The target, a plasmid stabilization protein from Polaribacter: MIIKWTDLAYDSFEDEIDFIINKWNKKEALKFSVLVQGFLILLEENPYLGKMSSYKGFRQFVLSTQTKIWYKIDEKMEIIYISFFWNNKKHPTNLIKYLK

The starting antibody Fv: VH: EVQLVESGGGVVQPGGSLRLSCVASGFTVSDYIMNWVRQAPGKGLEWVAFVRAYTGRKYYAESVRGRFTISRDDSKNTVFLQMDSLRPEDTAIYYCAKDLDYKFPVPPRLVFEHWGQGTLVTVSS VL: QSALTQPASVSGSPGQSITISCTGTTSDVEDLDDVSWYQQHPGKAPKAIIFDVSKRPSGISNRFSGSKFGNTASLTISGLQAEDEADYYCAALDDFLNGLFGGGTKVTVL

Predicted complex (target, then binder):
């Protein structure tokens, strides 16, 4: 399947990079980027790796102790939409806003 | 074939302004980190600014922060550097540079993969 | 002083190997996993020769190799040739996403 990113996915990925740089350093941000790249490679061949969520067709996968990646599959178009990255340090009510 | 063509350089007095353009061909500028790098006569390379792929977040060297603005016009496949409050120490050849060819989100790093030929900016009275 | 320190010059004879160092001088630039290297001949734009410590762009001779140890990256030019006479710059991001260049190293082929 082909992977596409939503605007929120781009913004939330860059937010995670900035969070990691501010909390730790560039080295940890590079490691996170490598984790994401590795997951996306696996996801192209294994679209159902993430757990089905109770929210309308979203799937989630744990990337690290602090960060999950959320995505949807369009089976008709054979497209995986990376929807957003979620940091568990954020207030849970903000997650509901992303899931709309 | 990737090409980057800078223009807009010239002679300007201190306190003046110039707008540099970098017209790209062979790739889409919004898919990559785009950079401005300068080189004063007889000196080394100095990074000036970059704009991130897709989101367009902008980053500046401390020496130019508040005076220079990087921007991107995706409809013209062009990157700009607006330079205001110019100083003699801004005298340099200004290069536009394209980051690495990536399909995935780029890690937080810069690689100046392709360079233009540069445009000369001279700030003198 | 530059946050990335390079020797001002290095020289060698044709056929020799030379090494150019690039050292991060502050805690904000100790990690050089993203270091890249650029060759610049007089009057020309720079050209990328190494990225991500040790990877070569397409079309770059395998005589150019890169490595790092601790906070020091190294560019090695083996089989030194007259056309290798140029200025060489290392580059990396610091922890605050500032782009950094070393001061440059002039390579002279004797």
């Amino acid at each position: 399947m082909i992977i596409k990113w939503t605007d929120l996915a781009y913004d939330s990925f860059e937010d995670e990079i900035d969070f990691i740089i501010n909390k730790w350093n560039k080295k940890e941000a590079l490691k996170f980027s490598v984790l994401v790249q590795g997951f996306l490679i696996l996801l192209e061949e294994n679209p159902y790796l993430g757990k089905m969520s109770s929210y309308k067709g979203f799937r989630q996968f744990v990337l690290s102790t602090q960060t999950k990646i959320w995505y949807k599959i369009d089976e008709k178009m054979e497209i995986i939409y990376i929807s957003f990255f979620w940091n568990n340090k954020k207030h849970p009510t903000n997650l509901i806003k992303y899931l709309k | 074939e990737v090409q980057l063509v800078e223009s807009g350089g010239g002679v300007v007095q201190p306190g003046g302004s110039l707008r540099l353009s970098c017209v790209a061909s062979g790739f889409t500028v919004s898919d990559y980190i785009m950079n401005w790098v300068r080189q004063a006569p007889g000196k080394g390379l100095e990074w000036v600014a970059f704009v991130r792929a897709y989101t367009g977040r902008k980053y500046y060297a401390e020496s130019v922060r508040g005076r220079f603005t990087i921007s991107r016009d995706d409809s013209k496949n062009t990157v700009f550097l607006q330079m205001d409050s110019l100083r003699p120490e801004d005298t340099a050849i200004y290069y536009c540079a394209k980051d690495l060819d990536y399909k995935f989100p780029v890690p937080p790093r810069l690689v100046f993969e392709h360079w233009g030929q540069g445009t000369l900016v001279t700030v003198s009275s | 002083q530059s946050a990335l320190t390079q020797p001002a010059s290095v020289s060698g004879s044709p056929g020799q190997s030379i090494t150019i160092s690039c050292t991060g001088t502050t805690s904000d630039v100790e990690d050089l996993d993203d270091v890249s290297w650029y060759q610049q001949h007089p009057g020309k734009a720079p050209k990328a020769i190494i990225f991500d410590v040790s990877k070569r762009p397409s079309g770059i001779s395998n005589r150019f190799s890169g490595s790092k140890f601790g906070n020091t990256a190294s560019l090695t030019i083996s089989g030194l040739q007259a056309e290798d006479e140029a200025d060489y710059y290392c580059a990396a991001l610091d922890d605050f996403l500032n782009g950094l260049f070393g001061g440059g190293t002039k390579v002279t082929v004797l």

HC and LC mark the binder's heavy and light chains, each numbered sequentially rather than by an antibody scheme. The site on the target was mostly helical. An acidic patch of target Asp11, Glu14, Asp15 and Asp18 faced CDR-H2, which presented HC Arg52, Thr55 and Arg57. Target Trp5, Phe13 and Leu30 offered a nonpolar surface to CDR-H3, while the light chain met target Ile21, Asn25 and Lys26.

All structures and outcomes here were computed predictions, and none was confirmed by experiment. Each variant was built on the best design so far, called the template.

## Variant 1: HC R57K+P108W

HC Arg57 in CDR-H2 formed salt bridges with target Glu14, Asp15 and Asp18 and a hydrogen bond to the backbone of Asp11. HC Pro108 in CDR-H3 only grazed target Ile17, Ile21 and Lys26. With lysine and tryptophan in their places, the variant scored below the template and was dropped. It gave no reliable model of the complex, and either substitution could have been responsible.

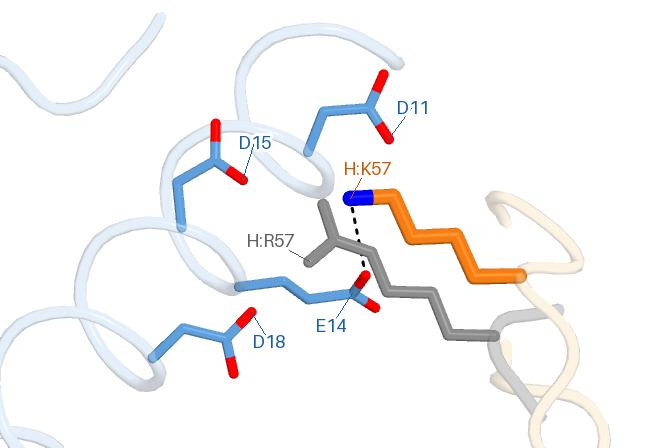
HC R57K near target Asp11, Glu14, Asp15 and Asp18, with the old side chain gray, the new one orange and target residues blue. Dashes in these pictures mark polar contacts in a single prediction; some don't hold up in repeat predictions, and the text doesn't count them.

## Variant 2: HC Y54H

Histidine replaced HC Tyr54, a CDR-H2 residue that rested against target Tyr10. The variant outperformed the template in silico, and Y54H was carried forward. HC His54 kept the packing and added a hydrogen bond to Tyr10. Contacts also appeared in CDR-H3: HC Lys103 formed a salt bridge with target Glu44, HC Phe104 met target Ile3, and HC Arg109 met target Leu30. The smaller polar ring may have suited Tyr10 while letting the neighboring loop settle closer.

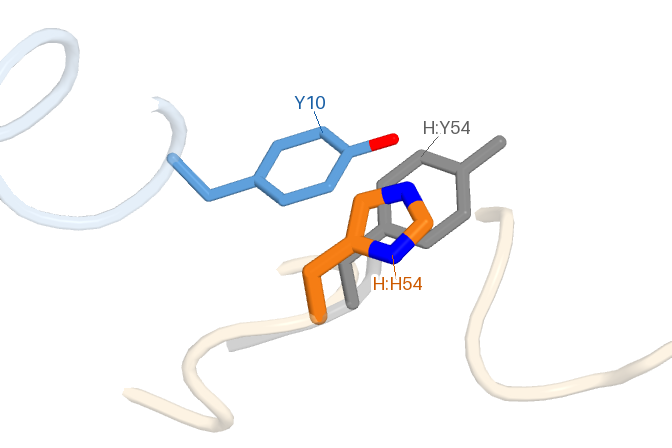
HC Y54H beside target Tyr10.

## Variant 3: HC R57K+F104T

Lysine again replaced HC Arg57 at the acidic patch, now together with threonine for HC Phe104, whose ring lay against target Ile3, Gln37 and Leu40. This pair scored far below the template and could not be placed on the target with confidence. Lysine offers fewer hydrogen bond donors than arginine, and threonine much less nonpolar surface than phenylalanine, so both may have contributed.

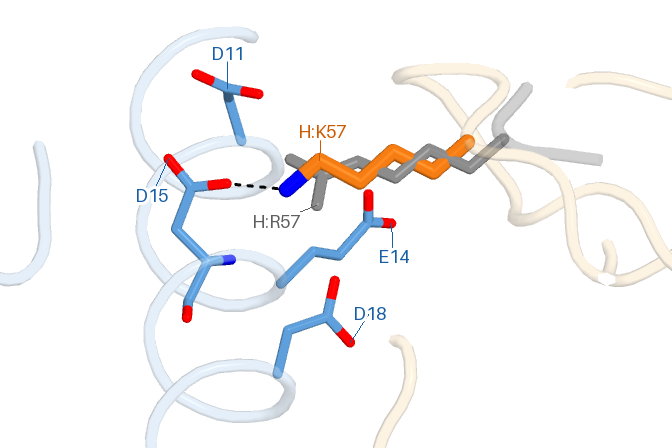
HC R57K with target Asp11, Glu14, Asp15 and Asp18.

## Variant 4: HC P107V

HC Pro107 in CDR-H3 sat among target Ile17, Ala29, Leu30 and Ser33. Changing it to valine made no appreciable difference, and the template was kept. Valine retained the three nonpolar partners but no longer packed against Ser33, and HC Phe104 lost its contact with target Gln37. One compact hydrophobic residue apparently served about as well as another.

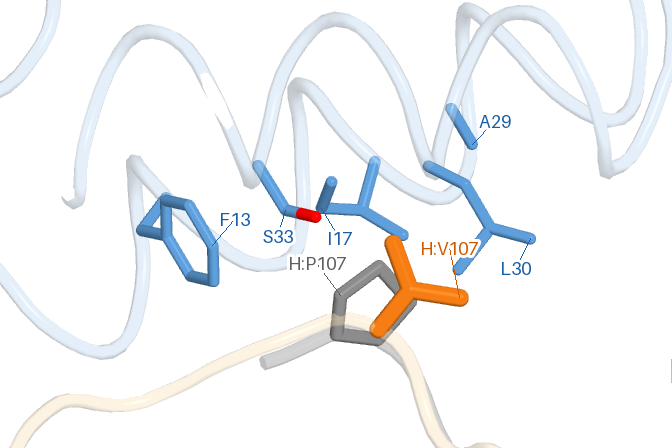
HC P107V among target Phe13, Ile17, Ala29, Leu30 and Ser33.

## Variant 5: HC T55P+P107N

Proline replaced HC Thr55, which touched target Tyr10, Asp11 and Glu14 and hydrogen-bonded to the last of these. Asparagine replaced HC Pro107 in its largely nonpolar niche. The variant underperformed in silico, and its placement was uncertain. Proline lacks threonine's hydrogen bond donors, and a polar amide is costly to bury, but the two possible penalties were not separated.

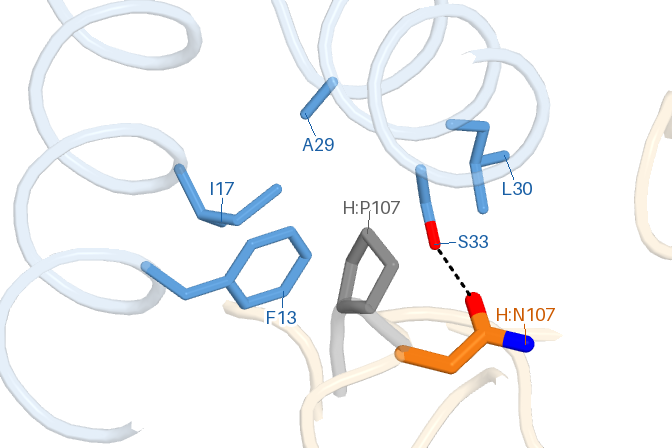
HC P107N among target Phe13, Ile17, Ala29, Leu30 and Ser33.

## Variant 6: HC P105Y

HC Pro105 in CDR-H3 nestled against the aromatic rings of target Trp5, Tyr10 and Phe13. Tyrosine in this position scored below the template. It still reached Tyr10 and Phe13 but lost Trp5, and HC Arg109 came away from target Leu30. Proline stacks well on aromatic faces and restrains the backbone, and the larger side chain probably could not reproduce that fit.

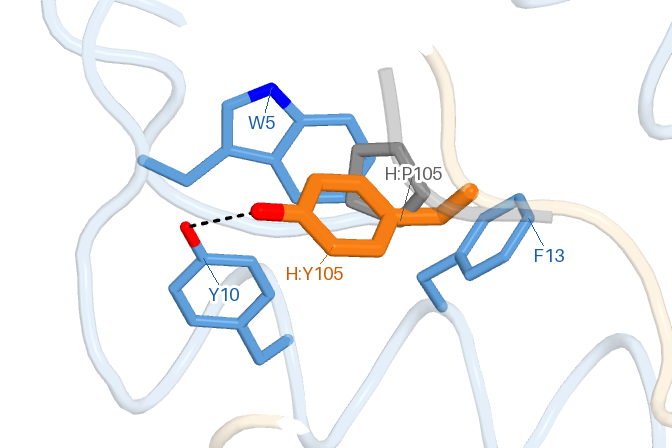
HC P105Y with target Trp5, Tyr10 and Phe13.

## Variant 7: HC P105Y+V106L

The same tyrosine substitution was combined with leucine for HC Val106, which lightly brushed target Phe13, Ser33 and Gln37. The result fell far below the template, with no dependable structure to inspect. Because P105Y alone had cost less, leucine seemed to add a penalty in this background, perhaps by crowding an already enlarged loop.

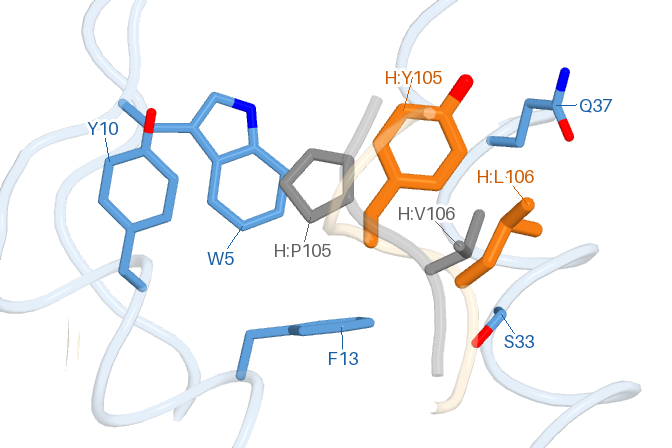
HC P105Y+V106L with target Trp5, Tyr10, Phe13, Ser33 and Gln37.

## Variant 8: HC R52Y

In the template, HC Arg52 of CDR-H2 lay against target Glu14 and formed salt bridges with both Glu14 and Asp18. The tyrosine variant underperformed by a wide margin in silico. Its contacts could not be assigned reliably, but a neutral ring cannot pair with carboxylates as arginine does, so the loss of positive charge was a likely cause.

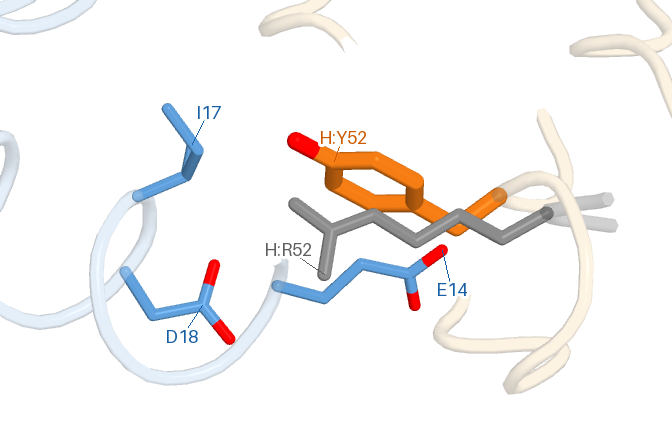
HC R52Y near target Glu14, Ile17 and Asp18.

## Variant 9: HC P105Q

Glutamine took the place of HC Pro105 against target Trp5, Tyr10 and Phe13. The variant scored far below the template, and no trustworthy complex emerged. A flexible polar side chain was presumably a poor partner for the aromatic cluster, and removing proline may also have loosened the loop.

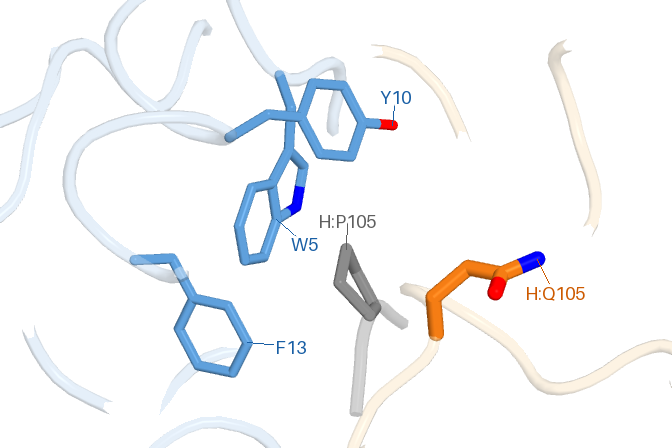
HC P105Q beside target Trp5, Tyr10 and Phe13.

## Variant 10: HC R57W

HC Arg57, which engaged target Asp11, Glu14, Asp15 and Asp18, was changed on its own to tryptophan. This variant greatly underperformed the template in silico and had no well-defined position on the target. Here the loss could be traced to HC position 57 alone. A bulky, uncharged indole probably could not satisfy several neighboring acids.

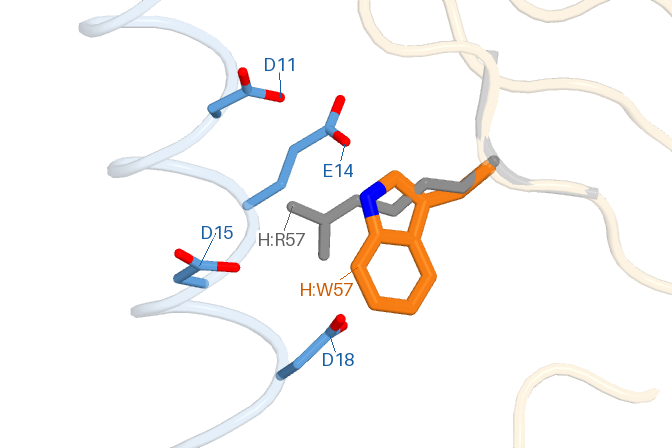
HC R57W laid onto the earlier design's pose, with target Asp11, Glu14, Asp15 and Asp18.

## Variant 11: HC P107A

Alanine replaced HC Pro107, which contacted target Ile17, Ala29, Leu30 and Ser33. The variant scored above the template and succeeded it, carrying HC Y54H+P107A. HC Ala107 preserved the nonpolar contacts, and its backbone formed a hydrogen bond with Ser33. Removing proline frees a backbone NH, but valine had done that too without a gain. Alanine's small size may therefore have been what let the main chain approach the serine.

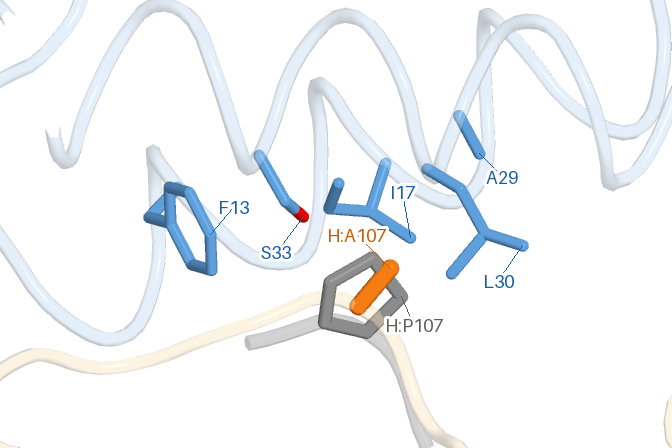
HC P107A among target Phe13, Ile17, Ala29, Leu30 and Ser33.

## Variant 12: HC P105L

HC Pro105, still seated on target Trp5, Tyr10 and Phe13, was changed to leucine. The substitution left the design far below the template. Leucine lost the aromatic cluster and merely skimmed target Ser33, while HC Ala107 lost both its Ile17 contact and its Ser33 hydrogen bond. New contacts from HC Tyr59 to target Asp18, HC Val106 to target Phe13 and LC Leu93 to target Lys26 did not compensate. With aromatic, polar and aliphatic replacements all scoring lower, proline's shape seemed to matter more than hydrophobicity alone.

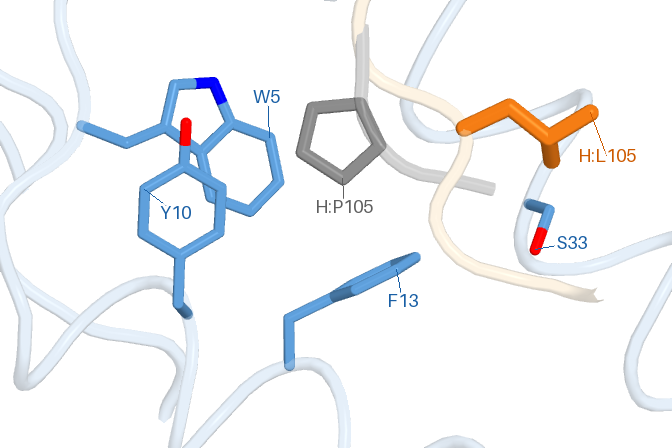
HC P105L with target Trp5, Tyr10, Phe13 and Ser33.

## Variant 13: HC R57H

Histidine was substituted for HC Arg57, whose salt bridges now included target Asp11 as well as Glu14, Asp15 and Asp18. The variant underperformed severely in silico, leaving its interface unresolved. Histidine is shorter than arginine and mostly uncharged at neutral pH, so it probably lacked both the reach and the charge for this patch.

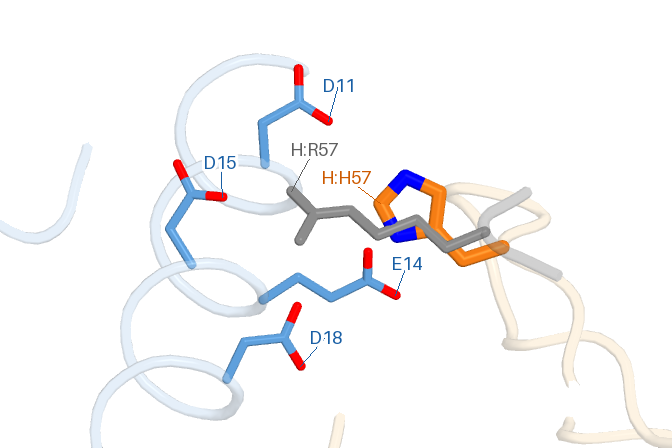
HC R57H near target Asp11, Glu14, Asp15 and Asp18.

## Variant 14: HC R109M

HC Arg109 in CDR-H3 leaned on target Leu30. Its methionine variant scored about level with the template and was not adopted. Methionine made the same contact, which suggested that this arginine, unlike those in CDR-H2, served mainly through the nonpolar stem of its side chain.

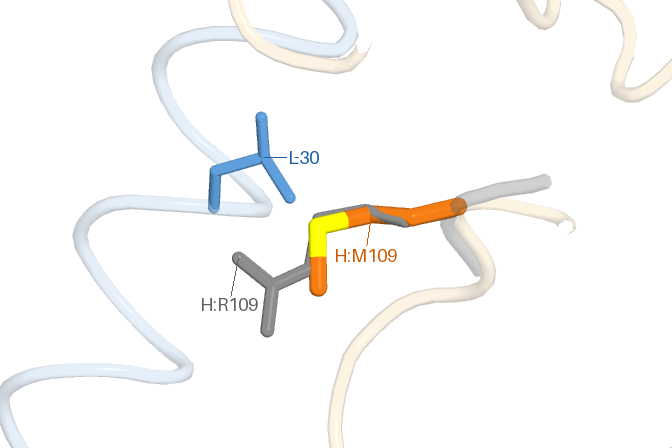
HC R109M beside target Leu30.

## Variant 15: HC V106T + LC D95N

Threonine replaced HC Val106, which was in faint contact with target Phe13, Ser33 and Gln37. Asparagine replaced LC Asp95, which packed against target Asn25 from CDR-L3. Together they outperformed the template in silico, and both were carried forward. HC Thr106 kept the same faint contacts, LC Asn95 only grazed target Ile21, Asn25 and Lys26, and LC Leu93 gained packing against Lys26. Both substitutions changed polarity while nearly preserving size. The contacts did not clearly explain the gain, and neither substitution could be credited alone.

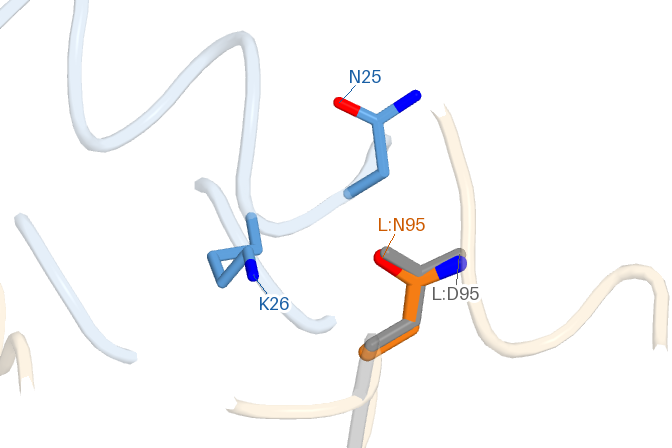
LC D95N near target Asn25 and Lys26.

## Variant 16: LC P57L

Leucine was introduced at LC Pro57, a CDR-L2 residue with no consistent contact with the target. The result was essentially unchanged, so the template stayed. Leucine made no lasting contact either, and the position was probably too remote to matter.

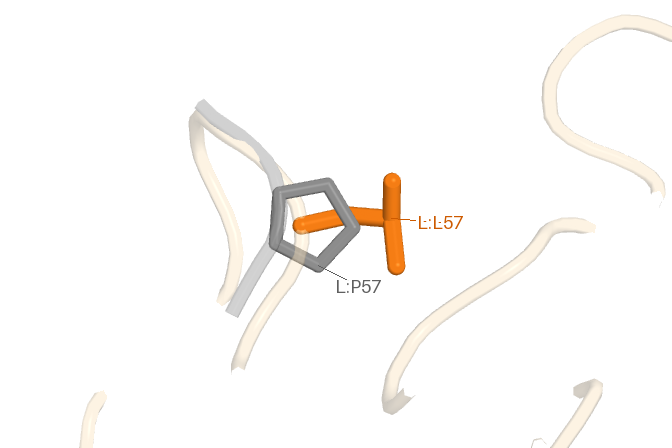
LC P57L, with no target residue close enough to be drawn.

## Variant 17: HC H54D

Aspartate replaced HC His54, which in this template packed against target Tyr10 without the earlier hydrogen bond. The variant scored far below the template. HC Asp54 hardly reached Tyr10, HC Arg57 lost its salt bridge to target Asp11, and HC Phe104 and Pro105 lost target Gln37 and Tyr10, respectively. Tyrosine and histidine had each offered a ring for packing. Aspartate offered none, and its negative charge was probably unwelcome near the acidic patch.

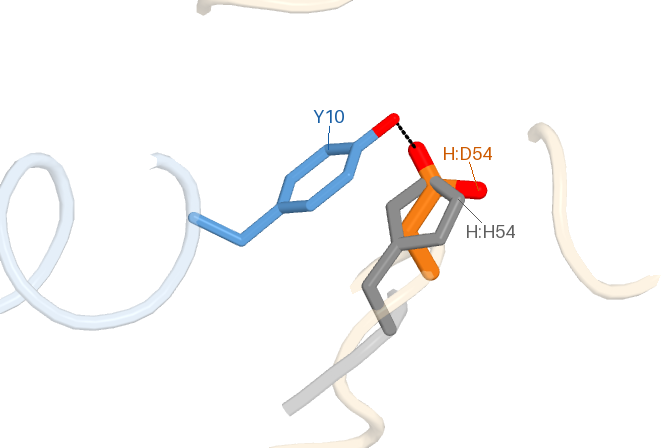
HC H54D beside target Tyr10.

## The final design and what the target favored

The best design overall was variant 15: VH: EVQLVESGGGVVQPGGSLRLSCVASGFTVSDYIMNWVRQAPGKGLEWVAFVRAHTGRKYYAESVRGRFTISRDDSKNTVFLQMDSLRPEDTAIYYCAKDLDYKFPTAPRLVFEHWGQGTLVTVSS VL: QSALTQPASVSGSPGQSITISCTGTTSDVEDLDDVSWYQQHPGKAPKAIIFDVSKRPSGISNRFSGSKFGNTASLTISGLQAEDEADYYCAALDNFLNGLFGGGTKVTVL

It carried HC Y54H+V106T+P107A and LC D95N. It scored far above the starting antibody, and its interface was predicted with moderate confidence.

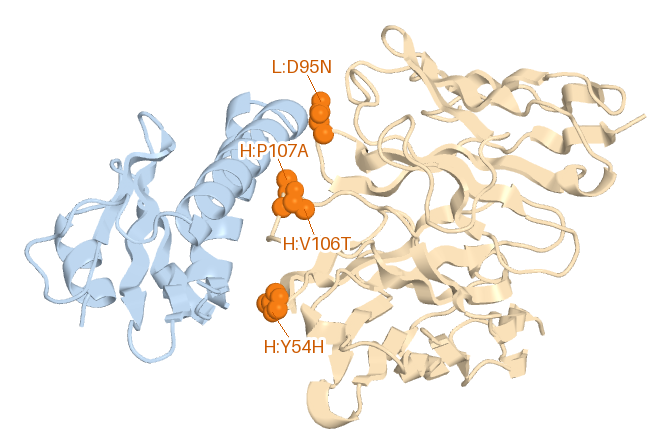
The final complex, with the target pale blue, the binder pale orange and side chains that differ from the start as orange spheres.

The predictions favored a binder that met the target's acidic helix with arginines at HC 52 and 57. Ring side chains at either position were very costly, and lysine at HC 57, tried only alongside other substitutions, appeared only in lower-scoring variants. Nearby, HC 54 did best with histidine against target Tyr10, and an acid there was strongly disfavored.

On the nonpolar surface, the predictions favored compact CDR-H3 residues: proline at HC 105 against the aromatic cluster, and alanine at HC 107, with its backbone bonded to target Ser33. Larger side chains were to be avoided at HC 105 and possibly at HC 106, whereas HC 109 accepted either arginine or methionine. HC Thr106 and LC Asn95 were supported only as a pair.

The rest of the modelled interface was never tested by single substitutions. It included HC Thr55 at target Glu14, HC Phe104 on target Ile3, Gln37 and Leu40, and LC Leu93 and Leu97 on target Lys26 and Ile21. Complementary charges completed it, with HC Lys103 opposite target Glu44, and LC Asp31 and Asp34 opposite target Lys27 and Lys26.